Designing an antibody Fv against a GNAT family acetyltransferase

Our target is an acetyltransferase of the GNAT family, from Bacillota, and the sequence we use may cover just one domain of the protein. The site brings together acidic side chains on a helix, a largely hydrophobic stretch of strands, and loops that offer backbone and side-chain groups for hydrogen bonding.

Here is the target: MKSINLINGYKIKLISVDNHKIVDELCEKCSDYYILHAGILPSKEEIDEIFNALPTNKNYEDKFVLGIYKFDNELVGIIDIVRDFPTVGEWMLGLMLIEPQERGNGLGKIIHEALVEWAINLGAKSFRIGVIEENTKGINFWSALGYTKIKEVTMDFAEKTHIVNVMTLQPL

And here is our starting binder, an antibody Fv with heavy and light variable domains: VH: QITLKESGPTLVKPTQTLTLTCTVSGFRVKFKSINWIRQPPGKALEWLGVISRRDNKYYNAAFMSRLTITKDNSKNQVVLTMNNMDPVDTATYYCARINIHRWEEIIDYWGQGTLVTVSS VL: DIQMTQSPSSLSASVGDRVTITCKASQDTKNDLAWYQQKPGKAPKLLIYDAELQATGVPDRFSGSGYGTDFTFTISSLQPEDIATYFCQQSNYDPETFGQGTKLEIK

Modelled complex:
């Protein structure tokens, strides 16, 4: 994957597994996300699962762990996306974290538009996401991008249990 | 390469306690939920219970007074204990993995099963 | 508990035939329905999940459809290796429950 240049001068590119330390630091900055979802900061092992977790019968060539970089190469966001999951043509956007200082200025929309364009060129027809019911800001963000809810699932996160709104964007 | 294998006694007397061990390879039980499911001869599968990756246990109400499911992350094993066995508990017992990725979960791999006969 | 009723309980078909098995739930299960293949003396193998999604490595001839209480499993062109018993399973309500099975034979 070639890096993607965003209109604001930021870049999207693959994160090497050898650079887990910068991901640890980013996750620390996103403590509000983890406290809302899990009630506790993630262990190192849970952060490693961003890179290591796969759906049944998918391979690592189907998984993309992408970083959002400023033009000075500071990592300010992380994305986990799996292609053709749960079905062919549908891509699971399982994680999109942006550090707090980079939120609220349209960066999330800019990133998402670039992801959609990139994924379409690789055969994507739709995206699937999950957002916990308590995350009203997240629900509003995804709804404004055109996502609609298709189901609810109850999921256990570390110290919390949540209802997750499963939402799709189709066609892309 | 992902496997689950049930082991334990194949014959149990009425009123005795059954203990079955599910040994897994190709994944870590720490990150997955493991079900126990049984199939009485010629009958439908019956879900017994599950232990989650966080050691939360959920049991079928019909069996919950007699069931205990535990796990040992270091041995990569899950253990079913079922008290007060009765001849109607004769069945093939399976352990089965639930794979959860993001908001999707499925039972994706099953052990071979072990037939447990309960008789005098 | 949610009762899962399959139809037919057994069926006989020829190689190349289209085979259809139905599963009816006693309550709304949404799309939380799976289909399994079980050969004699073997554990079930997952074929379809979320009512219509093929598990990876499952041949294209196997498909599923439905939502709510009425579900259909189809083999578009029966092959000799498809002789098995087929089960549906709901997972929307605890306890998860299974259909009684449909035994499929070749004429």
């Amino acid at each position: 994957m070639k890096s993607i240049n965003l209109i604001n001068g930021y870049k999207i590119k693959l994160i090497s597994v050898d650079n887990h330390k910068i991901v640890d630091e980013l996750c620390e900055k996103c403590s509000d996300y983890y406290i809302l979802h899990a009630g506790i900061l993630p262990s190192k092992e849970e952060i490693d699962e961003i890179f290591n977790a796969l759906p049944t019968n998918k391979n690592y060539e189907d998984k993309f762990v992408l970083g959002i970089y400023k033009f000075d190469n500071e990592l300010v966001g992380i994305i986990d996306i799996v292609r053709d999951f749960p079905t062919v043509g549908e891509w699971m956007l399982g994680l999109m974290l942006i550090e707090p200082q980079e939120r609220g200025n349209g960066l999330g929309k800019i990133i998402h538009e670039a992801l959609v364009e990139w994924a379409i060129n690789l055969g994507a027809k739709s995206f699937r996401i999950g957002v916990i019911e308590e995350n009203t800001k997240g629900i509003n963000f995804w709804s404004a991008l055109g996502y609609t809810k298709i189901k609810e699932v109850t999921m256990d996160f570390a110290e919390k249990t949540h209802i997750v709104n499963v939402m799709t964007l189709q066609p892309l | 390469q992902i496997t689950l294998k049930e082991s334990g006694p194949t014959l149990v007397k009425p009123t005795q306690t059954l203990t079955l061990t599910c040994t897994v390879s190709g994944f870590r039980v720490k990150f997955k939920s493991i079900n126990w499911i049984r199939q009485p001869p010629g009958k439908a599968l019956e879900w017994l219970g599950v232990i989650s990756r966080r050691d939360n246990k959920y049991y079928n109400a019909a069996f919950m007074s007699r069931l205990t499911i535990t796990k040992d992350n270091s041995k990569n094993q899950v253990v079913l204990t079922m008290n007060n066995m009765d001849p109607v508990d004769t069945a093939t017992y399976y352990c089965a993995r639930i794979n959860i990725h993001r908001w999707e979960e499925i039972i994706d791999y099953w052990g071979q099963g072990t037939l447990v006969t309960v008789s005098s | 508990d949610i009762q899962m009723t399959q139809s037919p309980s057994s069926l006989s078909a020829s190689v190349g035939d289209r085979v259809t098995i139905t599963c009816k739930a006693s309550q709304d299960t949404k799309n939380d329905l799976a289909w399994y293949q079980q050969k004699p003396g073997k554990a079930p193998k997952l074929l379809i999940y979320d009512a219509e999604l093929q598990a990876t490595g499952v041949p294209d001839r196997f498909s599923g459809s439905g939502y709510g209480t009425d579900f259909t499993f189809t083999i578009s062109s029966l092959q000799p290796e498809d002789i098995a018993t087929y089960f549906c399973q709901q997972s929307n309500y605890d306890p998860e429950t299974f259909g009684q099975g449909t035994k499929l034979e070749i004429k």

All structures and binding effects here are computed with a model, and none is measured. Numbering runs sequentially along each chain, without an antibody numbering scheme. I call the binder's residues heavy or light, and every mutation is in the binder. Each round starts from the best design so far, the current lead, and is judged against it.

Round 1. We begin with heavy H101A and light N31Q. Honestly, this mutant looks like a large step backward in predicted binding. Heavy H101 rests against target A53, L54, P55 and F85, while light N31 only grazes target K151. The mutant cannot be placed reliably, so we have no new contacts to inspect. Trimming the histidine to a methyl group seems the likelier cause, but the two mutations are not tested separately. We keep the starting design.

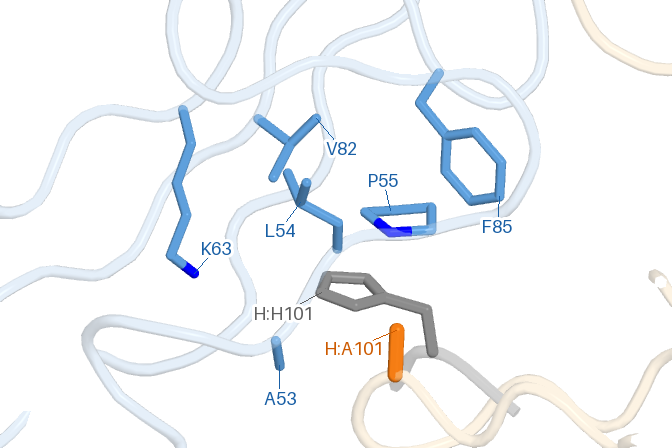
Heavy H101A is shown near target A53, L54, P55 and F85, with the old side chain in gray, the new one in orange and target residues in blue. Each close-up shows one of several predicted models, with close polar atoms joined by dashes; the text goes by what most predictions agree on, which may be fewer bonds.

Round 2. The heavy R54N variant is predicted to bind more tightly than the current lead. In CDR-H2, the arginine hydrogen-bonds to the backbone of target D156 and lies against target F157 and A158. Asparagine bonds to the backbone of both D156 and F157 and still touches A158, while heavy N56 gains a hydrogen bond to D156. A short amide, which can both donate and accept hydrogen bonds, seems to fit this target loop better. We carry R54N forward.

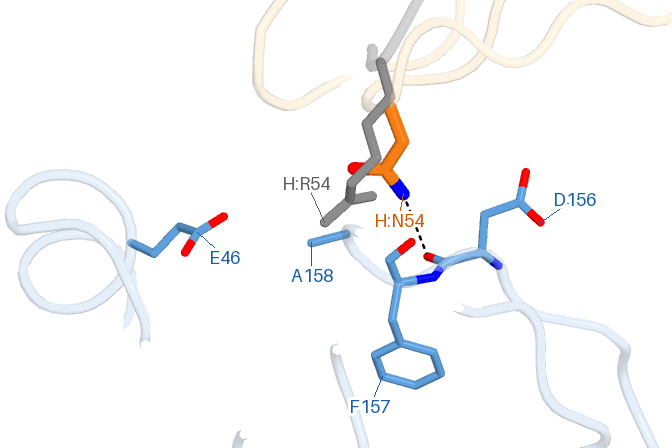
Heavy R54N is shown with target E46, D156, F157 and A158.

Round 3. In this binder, heavy E104M leaves predicted binding about the same. The CDR-H3 glutamate touches target F85 and forms salt bridges with target R128 and K151. Methionine gives up those bridges and settles against target F85, P86 and M92, while heavy R53 and N56 lose hydrogen bonds to target D156. The added hydrophobic contact may roughly repay the polar losses. The lead keeps its glutamate.

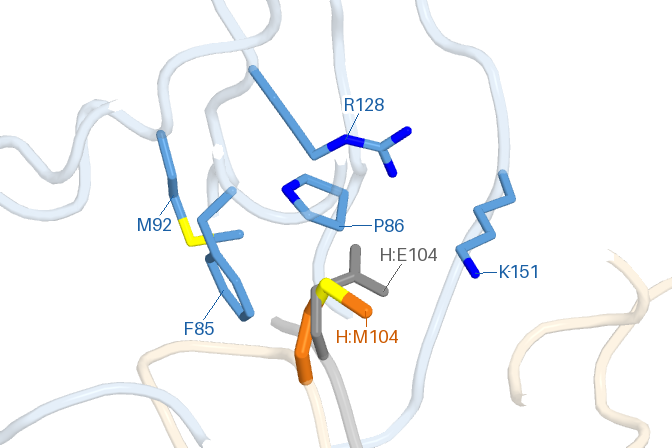
Heavy E104M is shown with target F85, P86, M92, R128 and K151.

Round 4. Here heavy R102Y and light N92E together raise predicted binding. The CDR-H3 arginine forms a salt bridge with target D80, touches target M92 and G94, and bonds to the G94 backbone. Tyrosine contacts those three residues plus target A53, L54, P55, V82 and F85, and hydrogen-bonds to target K63 and D80. Elsewhere, heavy S52 engages target D156, heavy R53 trades its bond to the D156 backbone for a salt bridge with target E46, and heavy H101 loses contact with target L54 and P55. Light position 92 has no steady contact before or after, so I suspect the tyrosine, whose ring and hydroxyl suit a hydrophobic pocket with polar partners, though this round does not isolate it. Both mutations go forward.

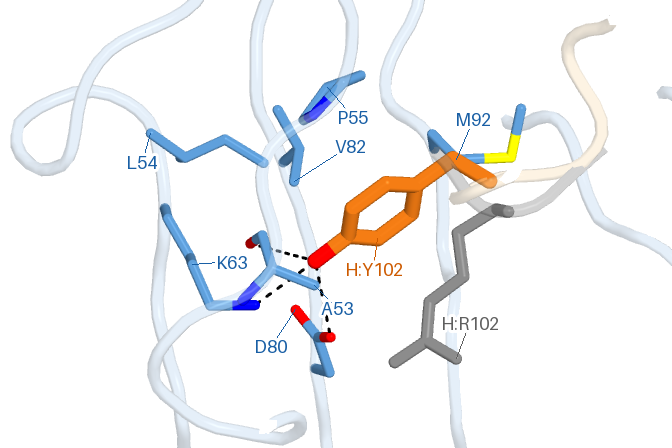
Heavy R102Y is shown with target A53, L54, P55, K63, D80, V82 and M92.

Round 5. Carrying heavy F31S and heavy Y102M, the binder forms a modelled interaction far weaker than that of the current lead. Heavy F31, in CDR-H1, lies across target E45, E46 and E49, and heavy Y102 fills the pocket we just saw. With both rings gone, no trustworthy arrangement of the complex emerges, and this round cannot divide the blame. We take neither mutation.

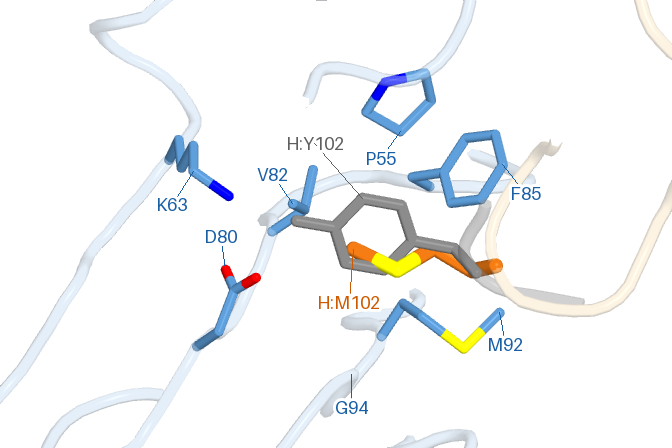
Heavy Y102M is shown with target P55, K63, D80, V82, F85, M92 and G94.

Round 6. For heavy N54K, the computation gives much weaker binding. In the lead, the asparagine touches target D156 and A158 and bonds to the backbone of target F157. The lysine variant has no dependable placement. Both long, positive side chains tried here fare worse than asparagine, which suggests a preference for a compact polar group, although the contacts do not explain why lysine costs so much. Asparagine stays.

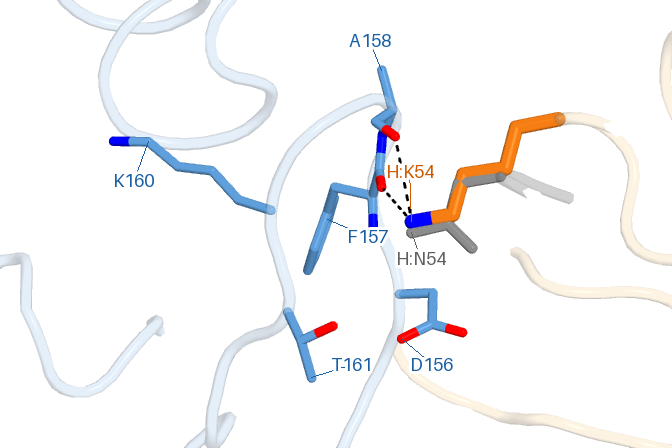
Heavy N54K is shown with target D156, F157, A158, K160 and T161.

Round 7. Frankly, the heavy D108S mutant looks like a major setback in predicted binding. This CDR-H3 aspartate touches target T56 and hydrogen-bonds to it, and with serine the model cannot settle on a binding position. One contact hardly accounts for so large a drop. The aspartate may also help shape its own loop, but that is conjecture. We keep it.

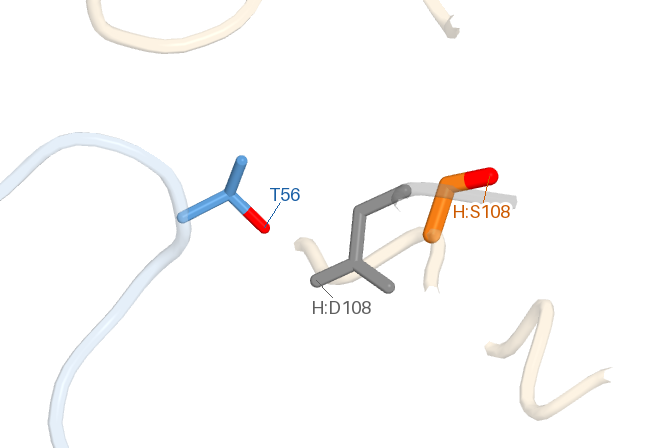
Heavy D108S is shown with target T56.

Round 8. The heavy E105Y variant is expected to bind about as tightly as the current lead. The glutamate, also in CDR-H3, leans on target M155, whereas tyrosine finds no lasting partner. Heavy I100 picks up contact with M155 as heavy W103 loses it. Heavy N56 also stops packing against target D156, and heavy H101 loses a hydrogen bond to target E49. The larger ring apparently buys nothing, and the lead is unchanged.

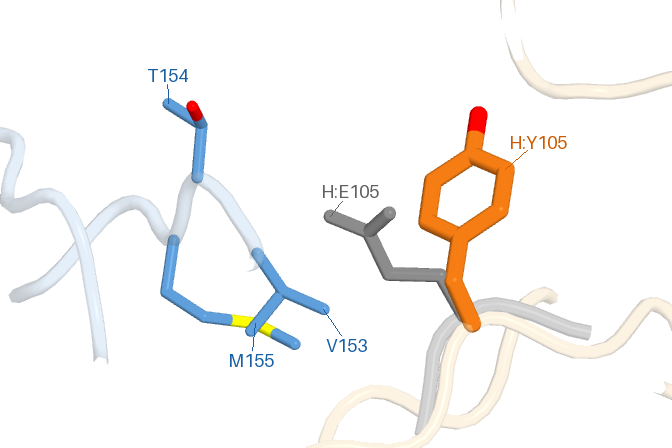
Heavy E105Y is shown with target V153, T154 and M155.

Round 9. In this binder, heavy N56K does not appreciably alter predicted binding. The CDR-H2 asparagine hydrogen-bonds to target D156 and T161 and rests on D156. Lysine keeps only the bond to T161, so this position's hold on D156 seems dispensable. We stay with asparagine.

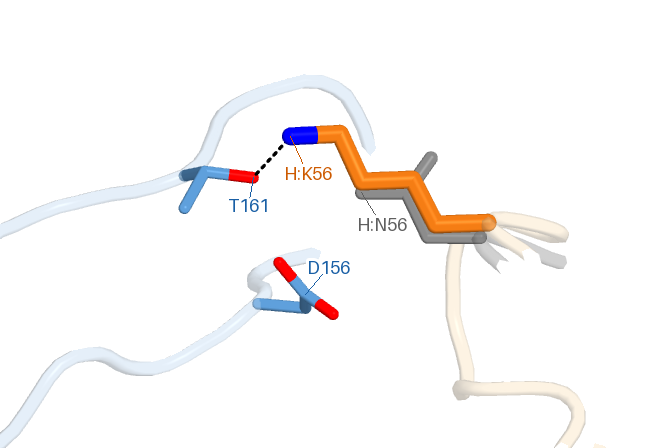
Heavy N56K is shown with target D156 and T161.

Round 10. Here heavy H101D raises computed binding. The histidine hydrogen-bonds to target E49 and touches target A53. Aspartate instead puts a negative charge close to E49, which should ordinarily repel it, so the contacts do not explain the gain. H101D joins the lead.

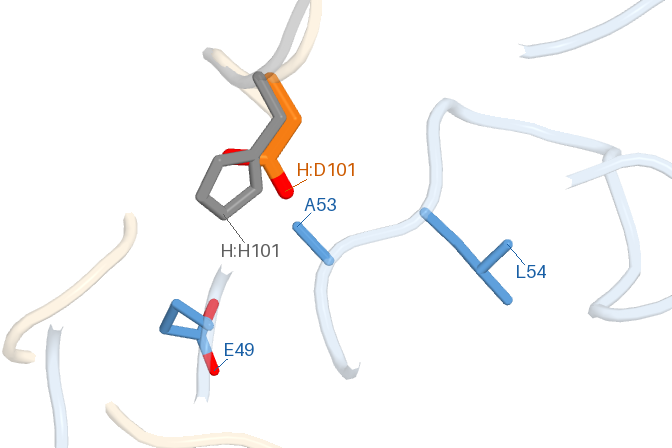
Heavy H101D is shown with target E49, A53 and L54.

Round 11. Carrying heavy I100D and heavy Y102Q, the binder is predicted to hold the target far more weakly than the current lead does. Heavy I100, in CDR-H3, only brushes target M155 and D156, and its replacement sits against M155. Glutamine at heavy 102 touches target P55 and F85 and bonds to the backbone of target T56, but loses most of the tyrosine's packing and its bonds to target K63, D80 and the A53 backbone. An underfilled pocket is a plausible cause, though a new acid near target D156 could also hurt. Neither mutation is kept.

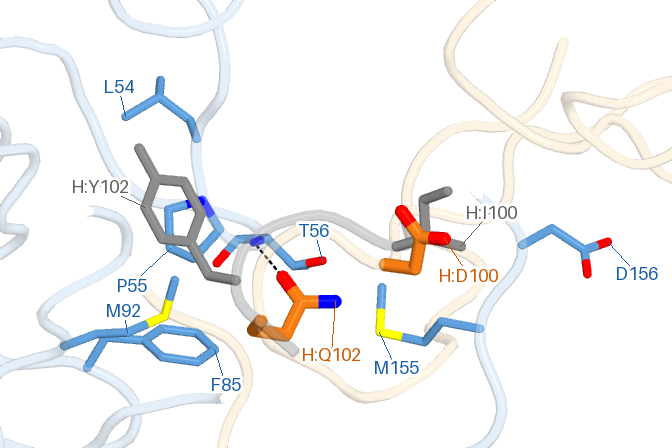
Heavy Y102Q and I100D are shown with target L54, P55, T56, F85, M92, M155 and D156.

Round 12. For heavy S52F, we compute weaker binding. The CDR-H2 serine both touches target D156 and hydrogen-bonds to it. Phenylalanine keeps the contact but has no hydroxyl for the bond, and heavy R53 comes away from target F157. A small hydrogen-bond donor probably suits this spot better than a bulky ring. Serine stays.

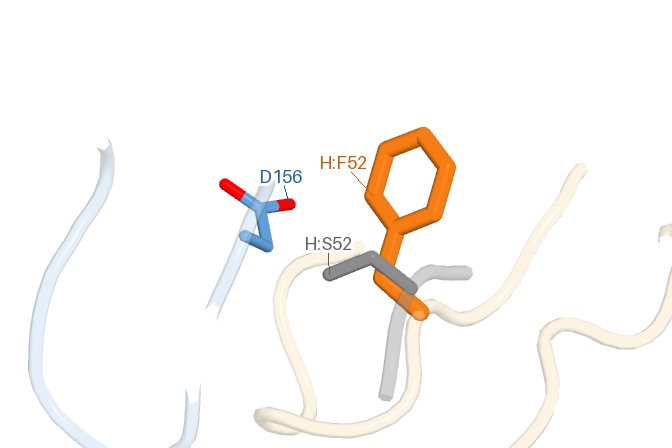
Heavy S52F is shown with target D156.

Round 13. Now we take heavy F31S on its own, and honestly, it looks like a big step backward in predicted binding. Phenylalanine spans target E45, E46 and E49, while serine makes no persistent contact. A few contacts appear elsewhere, but the losses include the salt bridge from heavy K30 to target E45. Glutamates have nonpolar stems, and a ring lying across them may steady CDR-H1 on the helix. This mutation could be enough to explain round 5, which leaves the effect of Y102M unknown. We keep phenylalanine.

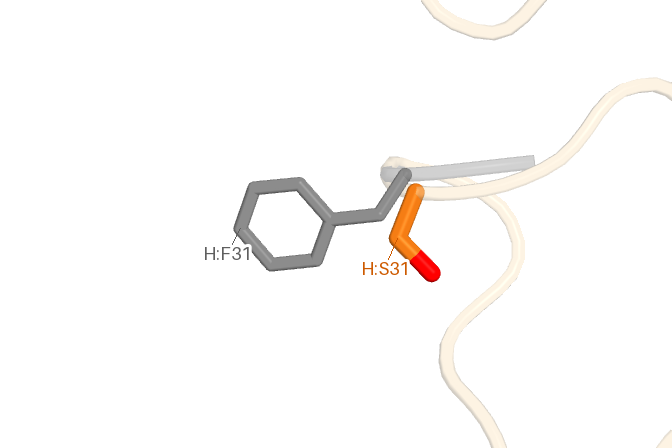
Heavy F31S is shown with the old binder laid onto the new pose, and no target residue is close enough to be drawn.

Round 14. The variant with heavy K30Y and heavy I100Q is predicted to bind more tightly than the current lead. In CDR-H1, the lysine's salt bridge to target E45 gives way to a tyrosine that rests on target E46 and hydrogen-bonds to it. Glutamine at heavy 100 only skims target M155. Heavy K32 gains a salt bridge with target E49, heavy R53 reaches target A158, and heavy N54 bonds to target T161. Among the losses is the hydrogen bond from heavy D108 to target T56, so that bond alone is unlikely to explain round 7. A better fit along the helix may drive the gain, but neither mutation is isolated. Both go forward.

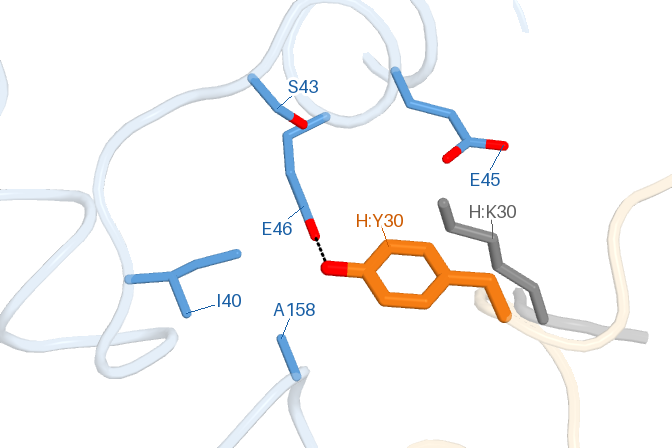
Heavy K30Y is shown with target I40, S43, E45, E46 and A158.

That gives us the best design overall, carrying heavy K30Y, R54N, I100Q, H101D and R102Y, plus light N92E. Its predicted binding is far better than that of the starting design, and its interface is modelled with confidence.

Here is its sequence: VH: QITLKESGPTLVKPTQTLTLTCTVSGFRVYFKSINWIRQPPGKALEWLGVISRNDNKYYNAAFMSRLTITKDNSKNQVVLTMNNMDPVDTATYYCARINQDYWEEIIDYWGQGTLVTVSS VL: DIQMTQSPSSLSASVGDRVTITCKASQDTKNDLAWYQQKPGKAPKLLIYDAELQATGVPDRFSGSGYGTDFTFTISSLQPEDIATYFCQQSEYDPETFGQGTKLEIK

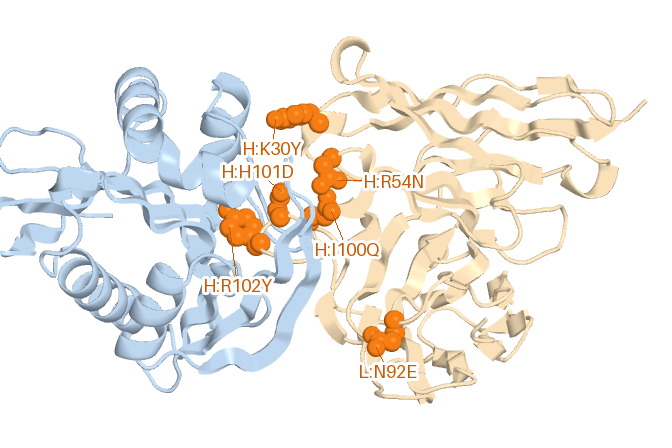
The whole final complex is shown with the target in pale blue, the binder in pale orange and the side chains that differ from the start as orange spheres.

So what does this target want? The predictions favor an interface carried mainly by the heavy chain, with light Y49 and T56 supporting it around target N57. In CDR-H3, they favor tyrosine at heavy 102, filling the pocket by target V82, F85 and M92 while bonding to target K63 and D80. Heavy W103, never varied, covers the neighboring hydrophobic surface. Aspartate is preferred at heavy 101 and 108, for reasons the contacts leave unclear.

Along the acidic helix, the favored design has aromatic rings at heavy 30 and 31, with the firmer evidence for 31, and salt bridges from heavy R28, K32 and R53. Against target D156 through T161, the predictions favor compact hydrogen-bonding side chains, serine at heavy 52 and asparagine at heavy 54.

The mutations tried at heavy 56, 104 and 105 bring no predicted gain. The predictions argue against a bulky ring at heavy 52, a long positive side chain at heavy 54, and serine at heavy 31 or 108. On the weaker evidence of paired mutations, they also discourage trimming heavy 101 to alanine or giving up the ring at heavy 102.